# Mutating an antibody Fv against Mycoplasma ribosomal protein uL18

The target was large ribosomal subunit protein uL18 from Mycoplasma: MTSKRELLKRRHKRILKSVKRGNEHIRLRITKTNSHVYAQALDDAQQKTIASSSSLSLKLANGNKENCILLAKDLSKRLKALNIDRLVLDRGGHKYHGRIAVIADILREEGIKI

The starting Fv, numbered sequentially along each chain: VH: QVQLQESGPGLVKPSETLSLTCTVSGFSPSSYAVHWVRQAPGKGLEWLGVILPSTLTSYNTPFTSRLTISVDTSKNQFSLKLSSVTAADTAVYYCARANRFALDHWGQGTLVTVSS VL: EIVLTQSPDFQSVTPKEKVTITCRASQSVDDYLHWYQQKPDQSPKLLIKHATTLQSGIPSRFSGSGSGTDFTLTINSLEAEDAATYYCQQAEMLPYTFGQGTKLEIK

The predicted pose of the binder on its target:
């Protein structure tokens, strides 16, 4: 009786740890086009985008650095509604500067850990 | 404890460049945005600009051509330069730290008078 | 740019009374609206952040409300030390802007 209960507790603990690790790996991906900037929070465990924002969806004229501030604030609102407070930057071969750095700065100021 | 302190010459001649330093302690200048705000004698607060941790700057529209904000993280110092000053630039100048977009700590301010 | 209009510009008030100051934005600033207190010859001090959140160390008689375009700062039971000029500030959209200020005096 006691030994079986202890084995069940150990198995349950491993399952919970695996699930928490998957949910903690939310990736931030930034995509730039000629006219706009797009930001996506990607959940690897669900293999889908769970939150997104863009200069296009906000009806902004372009994806300049100032408009990236607005985009980042919108994305942070969506992430907070999902109780997500941590992202891992998915550079996808892109360098960390310019508009990507601005978005990360604003998300960090909003309290998102990156 | 977070502290900011402005310093610079109190008197500047018209057409010259106003140059101020904001020395900070108790936080990393590479982790927080810093803003500059001024207040003409007897007047309200006027936002001048910001420098982000990424060092991107943004300036209030009337100052776009005259204002430069910079940081030297090794010295814990932010700098403000305002070129081609006139009497209208006479004010108390403040630097302030942003936390969650609110200015939660301010320097004591330094008065700059533009006079011949 | 977003214009913030405060009301009133000036108010003379009796201690222990409730004081209400309003701030109206020319377009939505969501909850990116902050309140500052400035006493004579002092730097501004943050009172309320994000429209409703009391800054650490600020007395509970201060409170903030509103979102979008209409915001209110309330001092529930005014004390003599509350004589100051109060400013709202938006941080939604660059350039960031301040209201023109509301000066409170004690009768």
């Amino acid at each position: 009786m006691t030994s079986k209960r202890e084995l069940l507790k150990r198995r349950h603990k491993r399952i919970l740890k695996s699930v928490k690790r998957g949910n903690e790996h939310i990736r931030l991906r930034i995509t730039k086009t000629n006219s706009h900037v797009y930001a996506q929070a990607l959940d690897d465990a669900q293999q889908k985008t769970i939150a997104s924002s863009s200069s296009l969806s906000l009806k902004l004229a372009n994806g300049n650095k100032e408009n990236c501030i607005l985009l980042a604030k919108d994305l942070s609102k969506r992430l907070k509604a999902l109780n997500i407070d941590r992202l891992v930057l998915d550079r996808g071969g892109h360098k960390y500067h310019g508009r990507i750095a601005v978005i990360a700065d604003i998300l960090r100021e909003e309290g998102i850990k990156i | 404890q977070v502290q900011l302190q402005e310093s610079g010459p109190g008197l500047v001649k018209p057409s010259e460049t106003l140059s101020l330093t904001c020395t900070v302690s108790g936080f990393s200048p590479s982790s927080y945005a810093v803003h500059w705000v001024r207040q003409a004698p007897g007047k309200g607060l006027e936002w001048l600009g910001v420098i982000l941790p990424s060092t991107l700057t943004s300036y209030n529209t009337p100052f776009t051509s005259r204002l430069t904000i910079s940081v030297d993280t090794s010295k814990n110092q932010f700098s403000l330069k305002l070129s081609s000053v006139t009497a209208a630039d006479t004010a108390v100048y403040y630097c302030a730290r942003a936390n969650r977009f609110a200015l939660d700590h301010w320097g004591q301010g330094t008065l700059v008078t533009v006079s011949s | 740019e977003i214009v913030l209009t405060q009301s009133p510009d000036f108010q003379s008030v009796t201690p222990k009374e409730k004081v209400t100051i309003t701030c109206r934005a020319s377009q939505s600033v969501d909850d990116y609206l902050h309140w500052y207190q400035q006493k004579p010859d002092q730097s501004p001090k943050l009172l309320i952040k994000h429209a409703t959140t009391l800054q650490s160390g600020i007395p509970s008689r201060f409170s903030g409300s509103g979102s979008g375009t209409d915001f209110t700062l309330t001092i529930n039971s005014l004390e003599a030390e509350d004589a100051a000029t109060y400013y709202c500030q938006q941080a939604e959209m660059l350039p960031y802007t301040f209201g023109q200020g509301t000066k409170l005096e004690i009768k």

Every structure and effect below came from comparing computer predictions, and none was measured.

## The light-chain loops and CDR-H3

Step 1 was light A91→D in CDR-L3, where the alanine hydrogen-bonded through its backbone to target K73. One would expect this variant to bind about as tightly as the template, meaning the best design so far, here the starting Fv. The aspartate kept that bond and added no salt bridge, which probably explains why its charge mattered little. The alanine stayed.

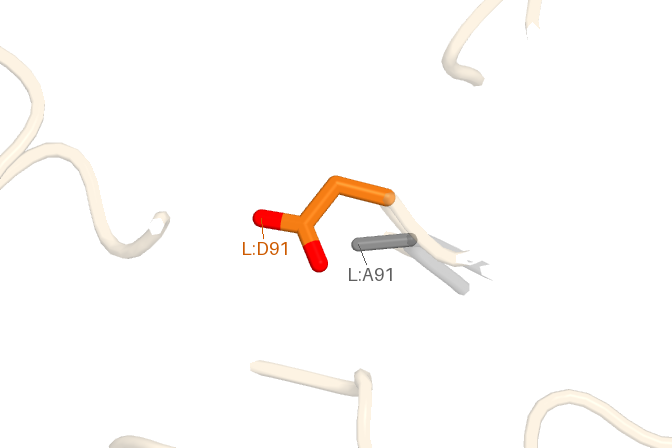
Light A91→D, with no target residue near enough to draw; close-ups show the old side chain in gray, the new one in orange and target residues in blue. The close-ups each come from a single predicted structure, whose polar contacts are dashed; some don't hold up in repeat predictions, and the text doesn't count them.

Step 2, light Y32→K in CDR-L1, replaced a tyrosine that lay against target K73 and E110 and hydrogen-bonded to the latter. Its predicted effect was to weaken binding. The lysine formed a salt bridge with target E110 but sat near the like charge of target K80. Meanwhile light E92 traded its backbone bond to target K73 for a salt bridge with target K77, and light M93 lost touch with target L70. The new ion pairs apparently could not make up for the lost packing and added repulsion.

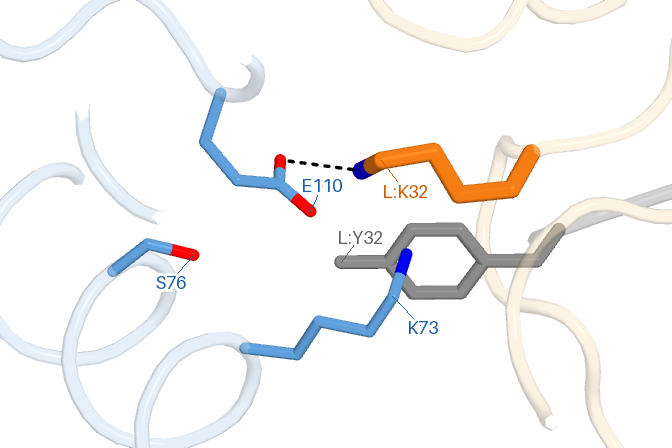
Light Y32→K beside target K73, S76 and E110.

Step 3 was heavy F101→N in CDR-H3. The phenylalanine nestled among target K73, I106, E109 and E110, with a backbone hydrogen bond to target E109. Given this mutation, the variant was expected to fall far short of the template in binding. It could not be placed reliably on the target, but a small polar amide would plausibly cover little of the nonpolar surface that the ring had buried.

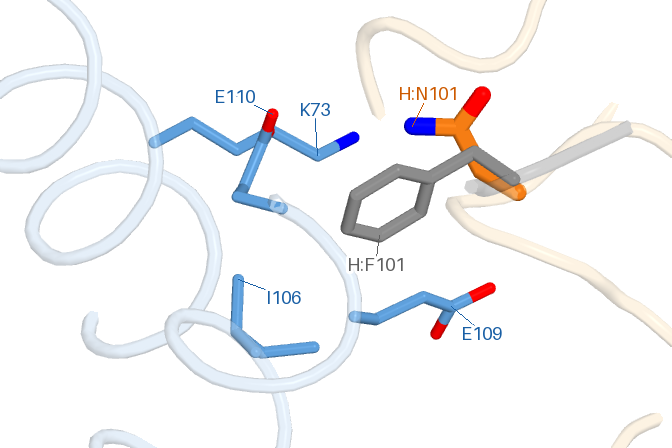
Heavy F101→N laid onto the template's pose, with target K73, I106, E109 and E110.

Step 4, heavy F101→K, took the same ring away from the same target neighbors. Predicted affinity worsened sharply, and again no trustworthy pose emerged. Although lysine could in principle pair with the nearby target glutamates, a flexible charged chain seemed no substitute for a broad hydrophobic face.

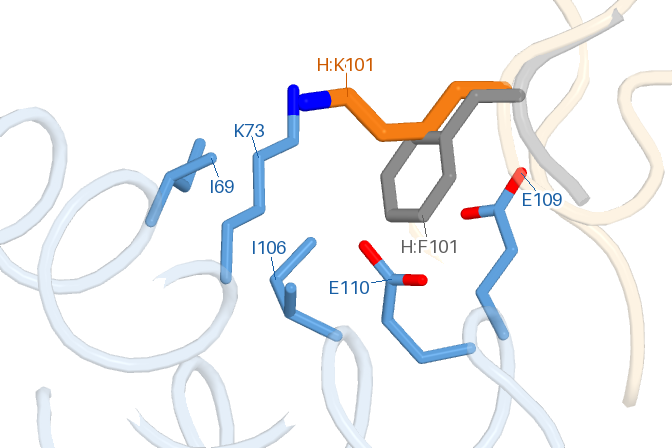
Heavy F101→K laid onto the template's pose, with target I69, K73, I106, E109 and E110.

## CDR-H2 and the light-chain contacts

Step 5 was heavy L56→N in CDR-H2, where the leucine rested on target K65 and V102. One would expect this variant to bind more tightly than the template. The asparagine kept both contacts, and the backbone of neighboring heavy T57 gained a hydrogen bond to target K65. A polar side chain may have suited the lysine's charged tip better and let the loop engage it. This variant became the template.

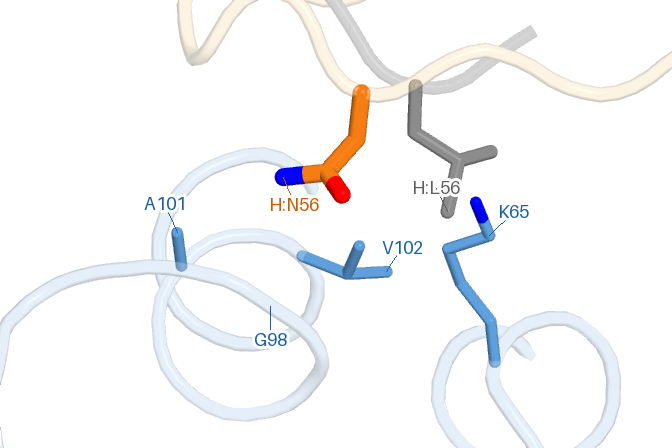
Heavy L56→N beside target K65, G98, A101 and V102.

Step 6, heavy L52→P, changed a leucine that leaned on target V102 and D105. The modelled effect was much weaker binding, with no dependable structure to inspect. Proline has less reach than leucine and restricts the backbone, so it may have both removed packing and distorted the loop.

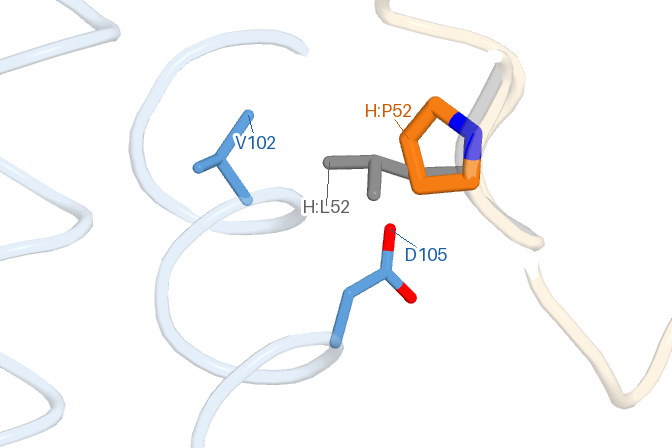
Heavy L52→P laid onto the template's pose, with target V102 and D105.

Step 7 was light Y32→R, at the tyrosine that touched target K73 and hydrogen-bonded to target E110. With arginine there, the variant was expected to bind far less well than the template. Its placement was too uncertain to read contacts from. Together with step 2, this suggested that a positive side chain was a poor replacement for the ring amid the target's lysines, even with a glutamate within reach.

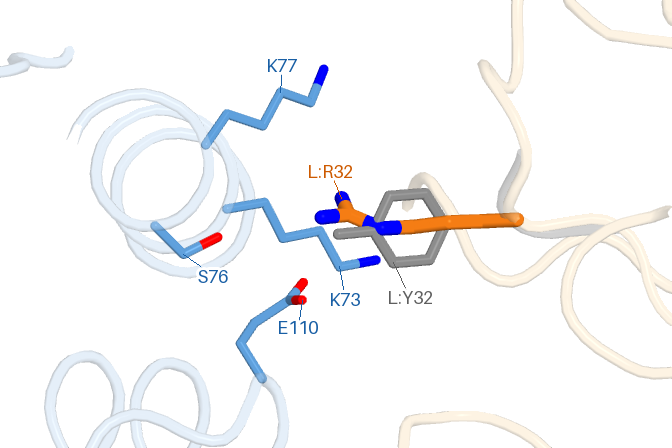
Light Y32→R laid onto the template's pose, with target K73, S76, K77 and E110.

Step 8, light L94→G in CDR-L3, removed a side chain that sat against target E66 and I69. Computed affinity dropped steeply. The glycine made no lasting contact, heavy T57 lost its bond to target K65, and heavy R100 let go of target E109 and E110. A new hydrogen bond from heavy N56 to target K65 and a salt bridge from light E92 to target K77 did not compensate. Lost packing and a more flexible loop probably unsettled the wider interface.

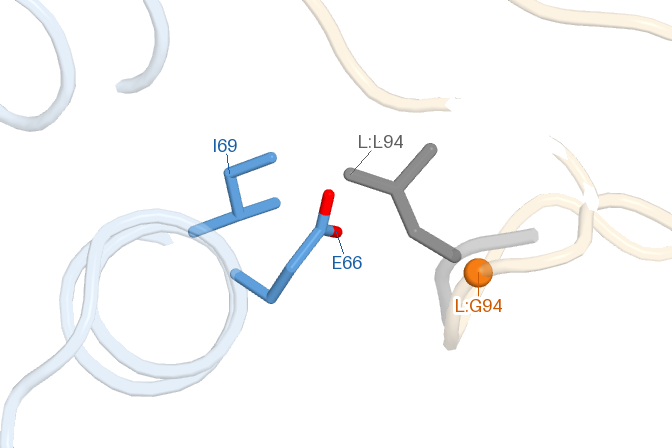
Light L94→G beside target E66 and I69.

## The heavy chain around target D105 and E109

Step 9 was heavy L52→Y, replacing the leucine over target V102 and D105. One would expect this variant to bind far more weakly than the template. The Fv took up a different pose, with the tyrosine against target E110 instead. The likely reading is that the ring did not fit the space the leucine had occupied.

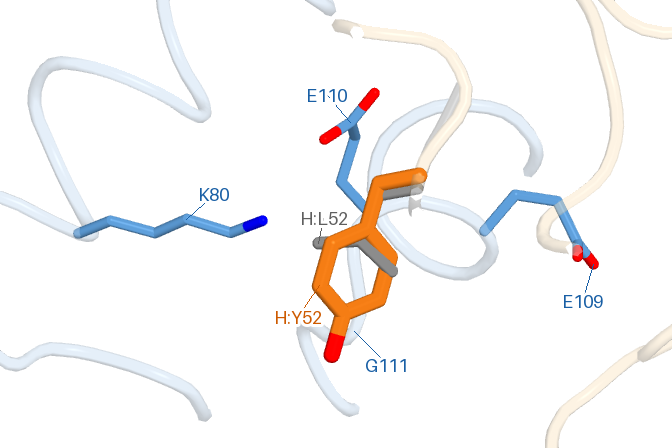
Heavy L52→Y with the template laid onto the new pose, showing target K80, E109, E110 and G111.

Step 10 repeated heavy F101→N, now alongside heavy N56, again removing the ring from target K73, I106, E109 and E110. This variant was expected to trail the template by a wide margin, and it yielded no reliable pose. The gain in CDR-H2 had apparently not made the phenylalanine dispensable.

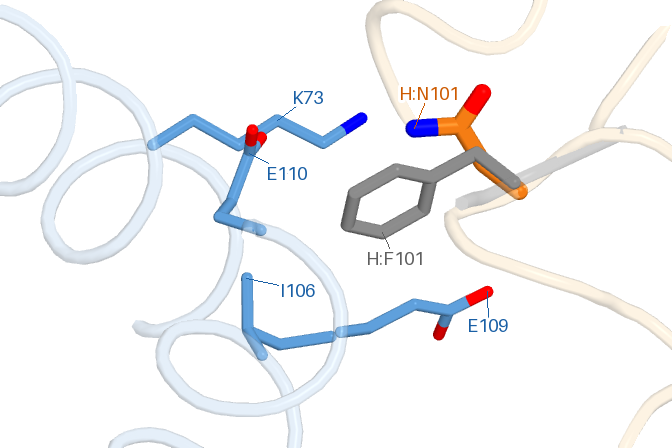
Heavy F101→N laid onto the current template's pose, with target K73, I106, E109 and E110.

Step 11 was heavy S54→D. The serine touched target A101 and hydrogen-bonded to target D105 through both backbone and side chain. Predicted affinity fell heavily, and the binding arrangement was left uncertain. Swapping a hydroxyl donor for a carboxylate would presumably cost a hydrogen bond and set two negative charges face to face.

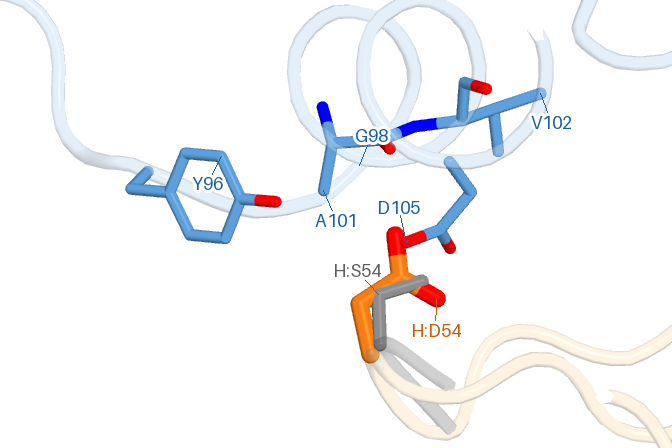
Heavy S54→D laid onto the template's pose, with target Y96, G98, A101, V102 and D105.

## CDR-L3 and the heavy loops along the target helices

Step 12 was light E92→F, where the glutamate's only contact in the template was a backbone hydrogen bond to target K73. The mutation was predicted to strengthen binding. The phenylalanine kept that bond and also settled onto target L70, so the gain probably came from covering a hydrophobic side chain that the glutamate had left unused. It joined heavy N56 in the template.

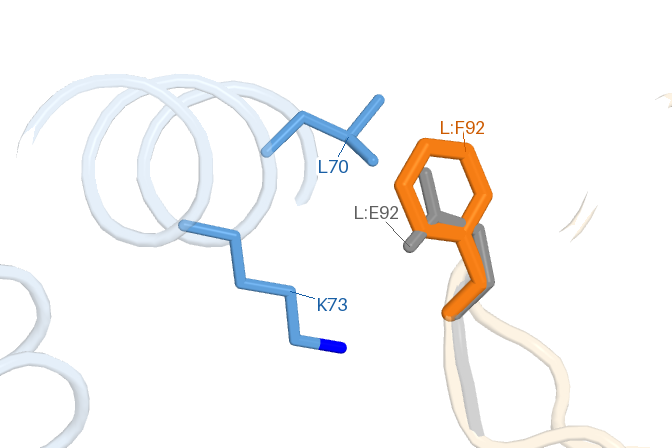
Light E92→F beside target L70 and K73.

Step 13, heavy L52→K, returned to the leucine lying on target V102 and D105. Given the lysine, binding was expected to fall far below the template's. It reached target E109 for a salt bridge, but heavy P53 came away from target D105, and heavy N56 from target K65 and V102. Along with the proline and tyrosine results, this suggested that leucine's size and shape helped seat the whole loop.

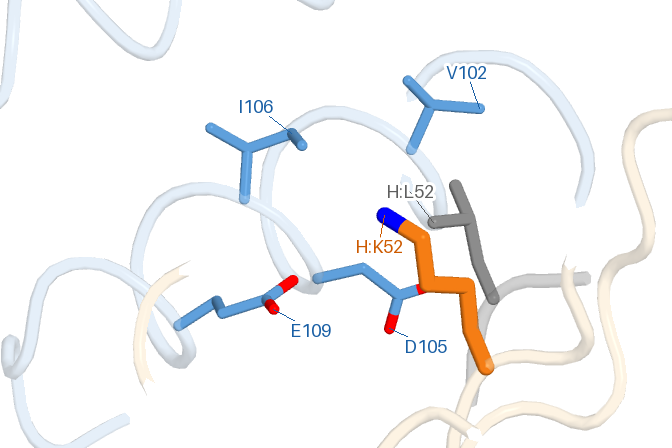
Heavy L52→K beside target V102, D105, I106 and E109.

Step 14 was heavy S58→F in CDR-H2, at a serine that hydrogen-bonded to target E66. Modelled affinity improved. The ring gave up that bond but spread across target K65, E66, I69 and V102. Burying the two hydrophobic residues and the carbon stems of the charged ones was probably worth more than the serine's polar contact. This mutation was carried into the template too.

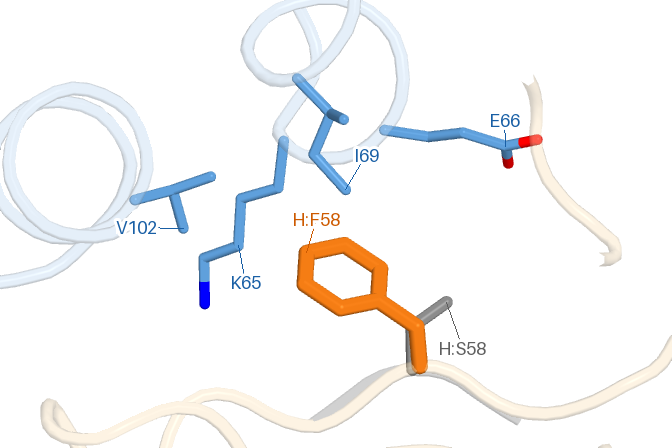
Heavy S58→F beside target K65, E66, I69 and V102.

Step 15 was heavy R100→W in CDR-H3. The arginine hydrogen-bonded to the backbone of target E109 and lay along target E110. One would expect the variant to bind about as tightly as the template. The tryptophan only grazed target K80, E109 and E110, so the contacts did not explain why binding held up. The template kept its arginine.

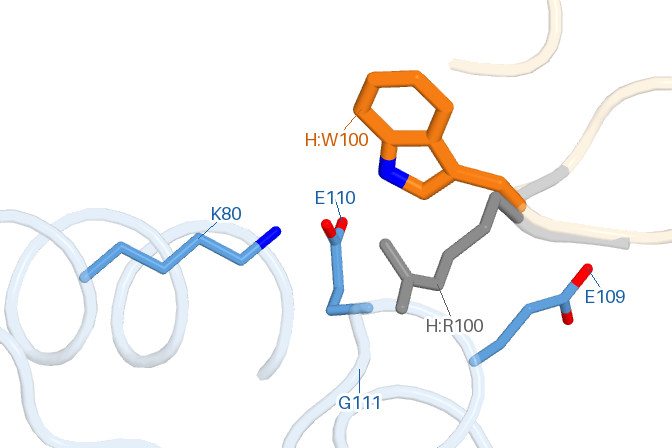
Heavy R100→W beside target K80, E109, E110 and G111.

Step 16, light L94→V, shortened the leucine that met target E66 and I69. Predicted binding was left essentially as it was. Valine reached both residues, which glycine had not, suggesting that a modest aliphatic side chain was enough here. The leucine was retained.

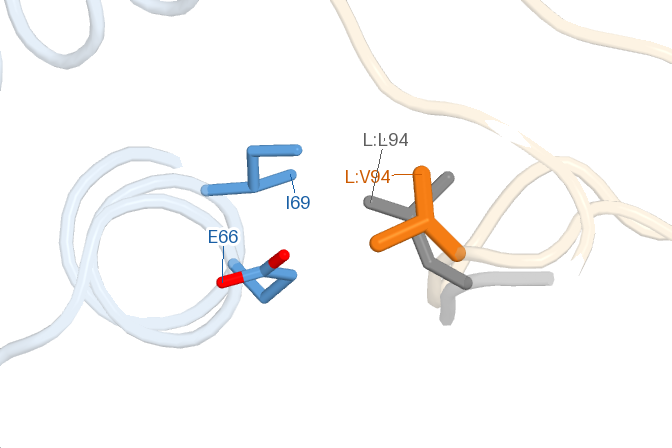
Light L94→V beside target E66 and I69.

## The whole interface

The best design overall was the template from step 14, carrying heavy L56→N, heavy S58→F and light E92→F. It was predicted to bind far better than the starting Fv, with a confidently modelled interface. In that model the hydrogen bond to target K65 came from heavy N56 itself rather than heavy T57.

Its sequence: VH: QVQLQESGPGLVKPSETLSLTCTVSGFSPSSYAVHWVRQAPGKGLEWLGVILPSTNTFYNTPFTSRLTISVDTSKNQFSLKLSSVTAADTAVYYCARANRFALDHWGQGTLVTVSS VL: EIVLTQSPDFQSVTPKEKVTITCRASQSVDDYLHWYQQKPDQSPKLLIKHATTLQSGIPSRFSGSGSGTDFTLTINSLEAEDAATYYCQQAFMLPYTFGQGTKLEIK

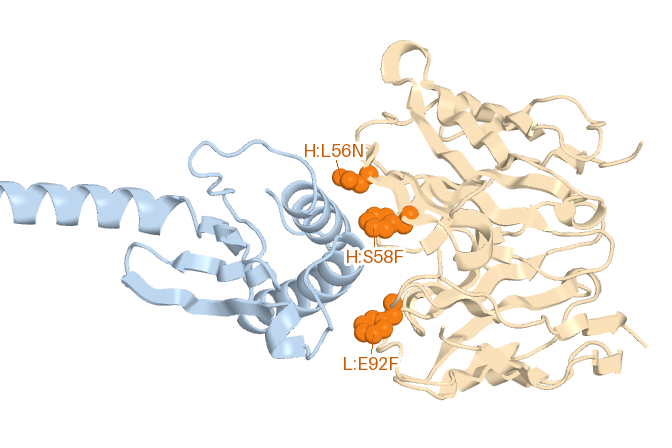
The whole final complex, with the target in pale blue, the Fv in pale orange and the side chains that differ from the start as orange spheres.

Against this largely helical face of uL18, the predictions favored keeping the aromatic rings of heavy F101, among target K73, I106, E109 and E110, and light Y32, against target K73 and E110. They also favored leucine at heavy 52, over target V102 and D105, and the small hydrogen-bond donor heavy S54 facing that aspartate.

Around those positions, they preferred phenylalanine at heavy 58 over target I69 and V102, another at light 92 over target L70, and a neutral amide at heavy 56 beside target K65. Light 94 did about equally well with leucine or valine, while light 91 and heavy 100 each tolerated the one alternative tried.

The predictions argued against trading fitted side chains for charged or small polar ones at heavy 101, or for positive ones at heavy 52 and light 32, even when a salt bridge formed. They likewise disfavored an acid facing target D105, proline or tyrosine at heavy 52, and glycine at light 94. Despite the site's many charges, they mostly rewarded close-fitting nonpolar packing backed by well-placed hydrogen bonds.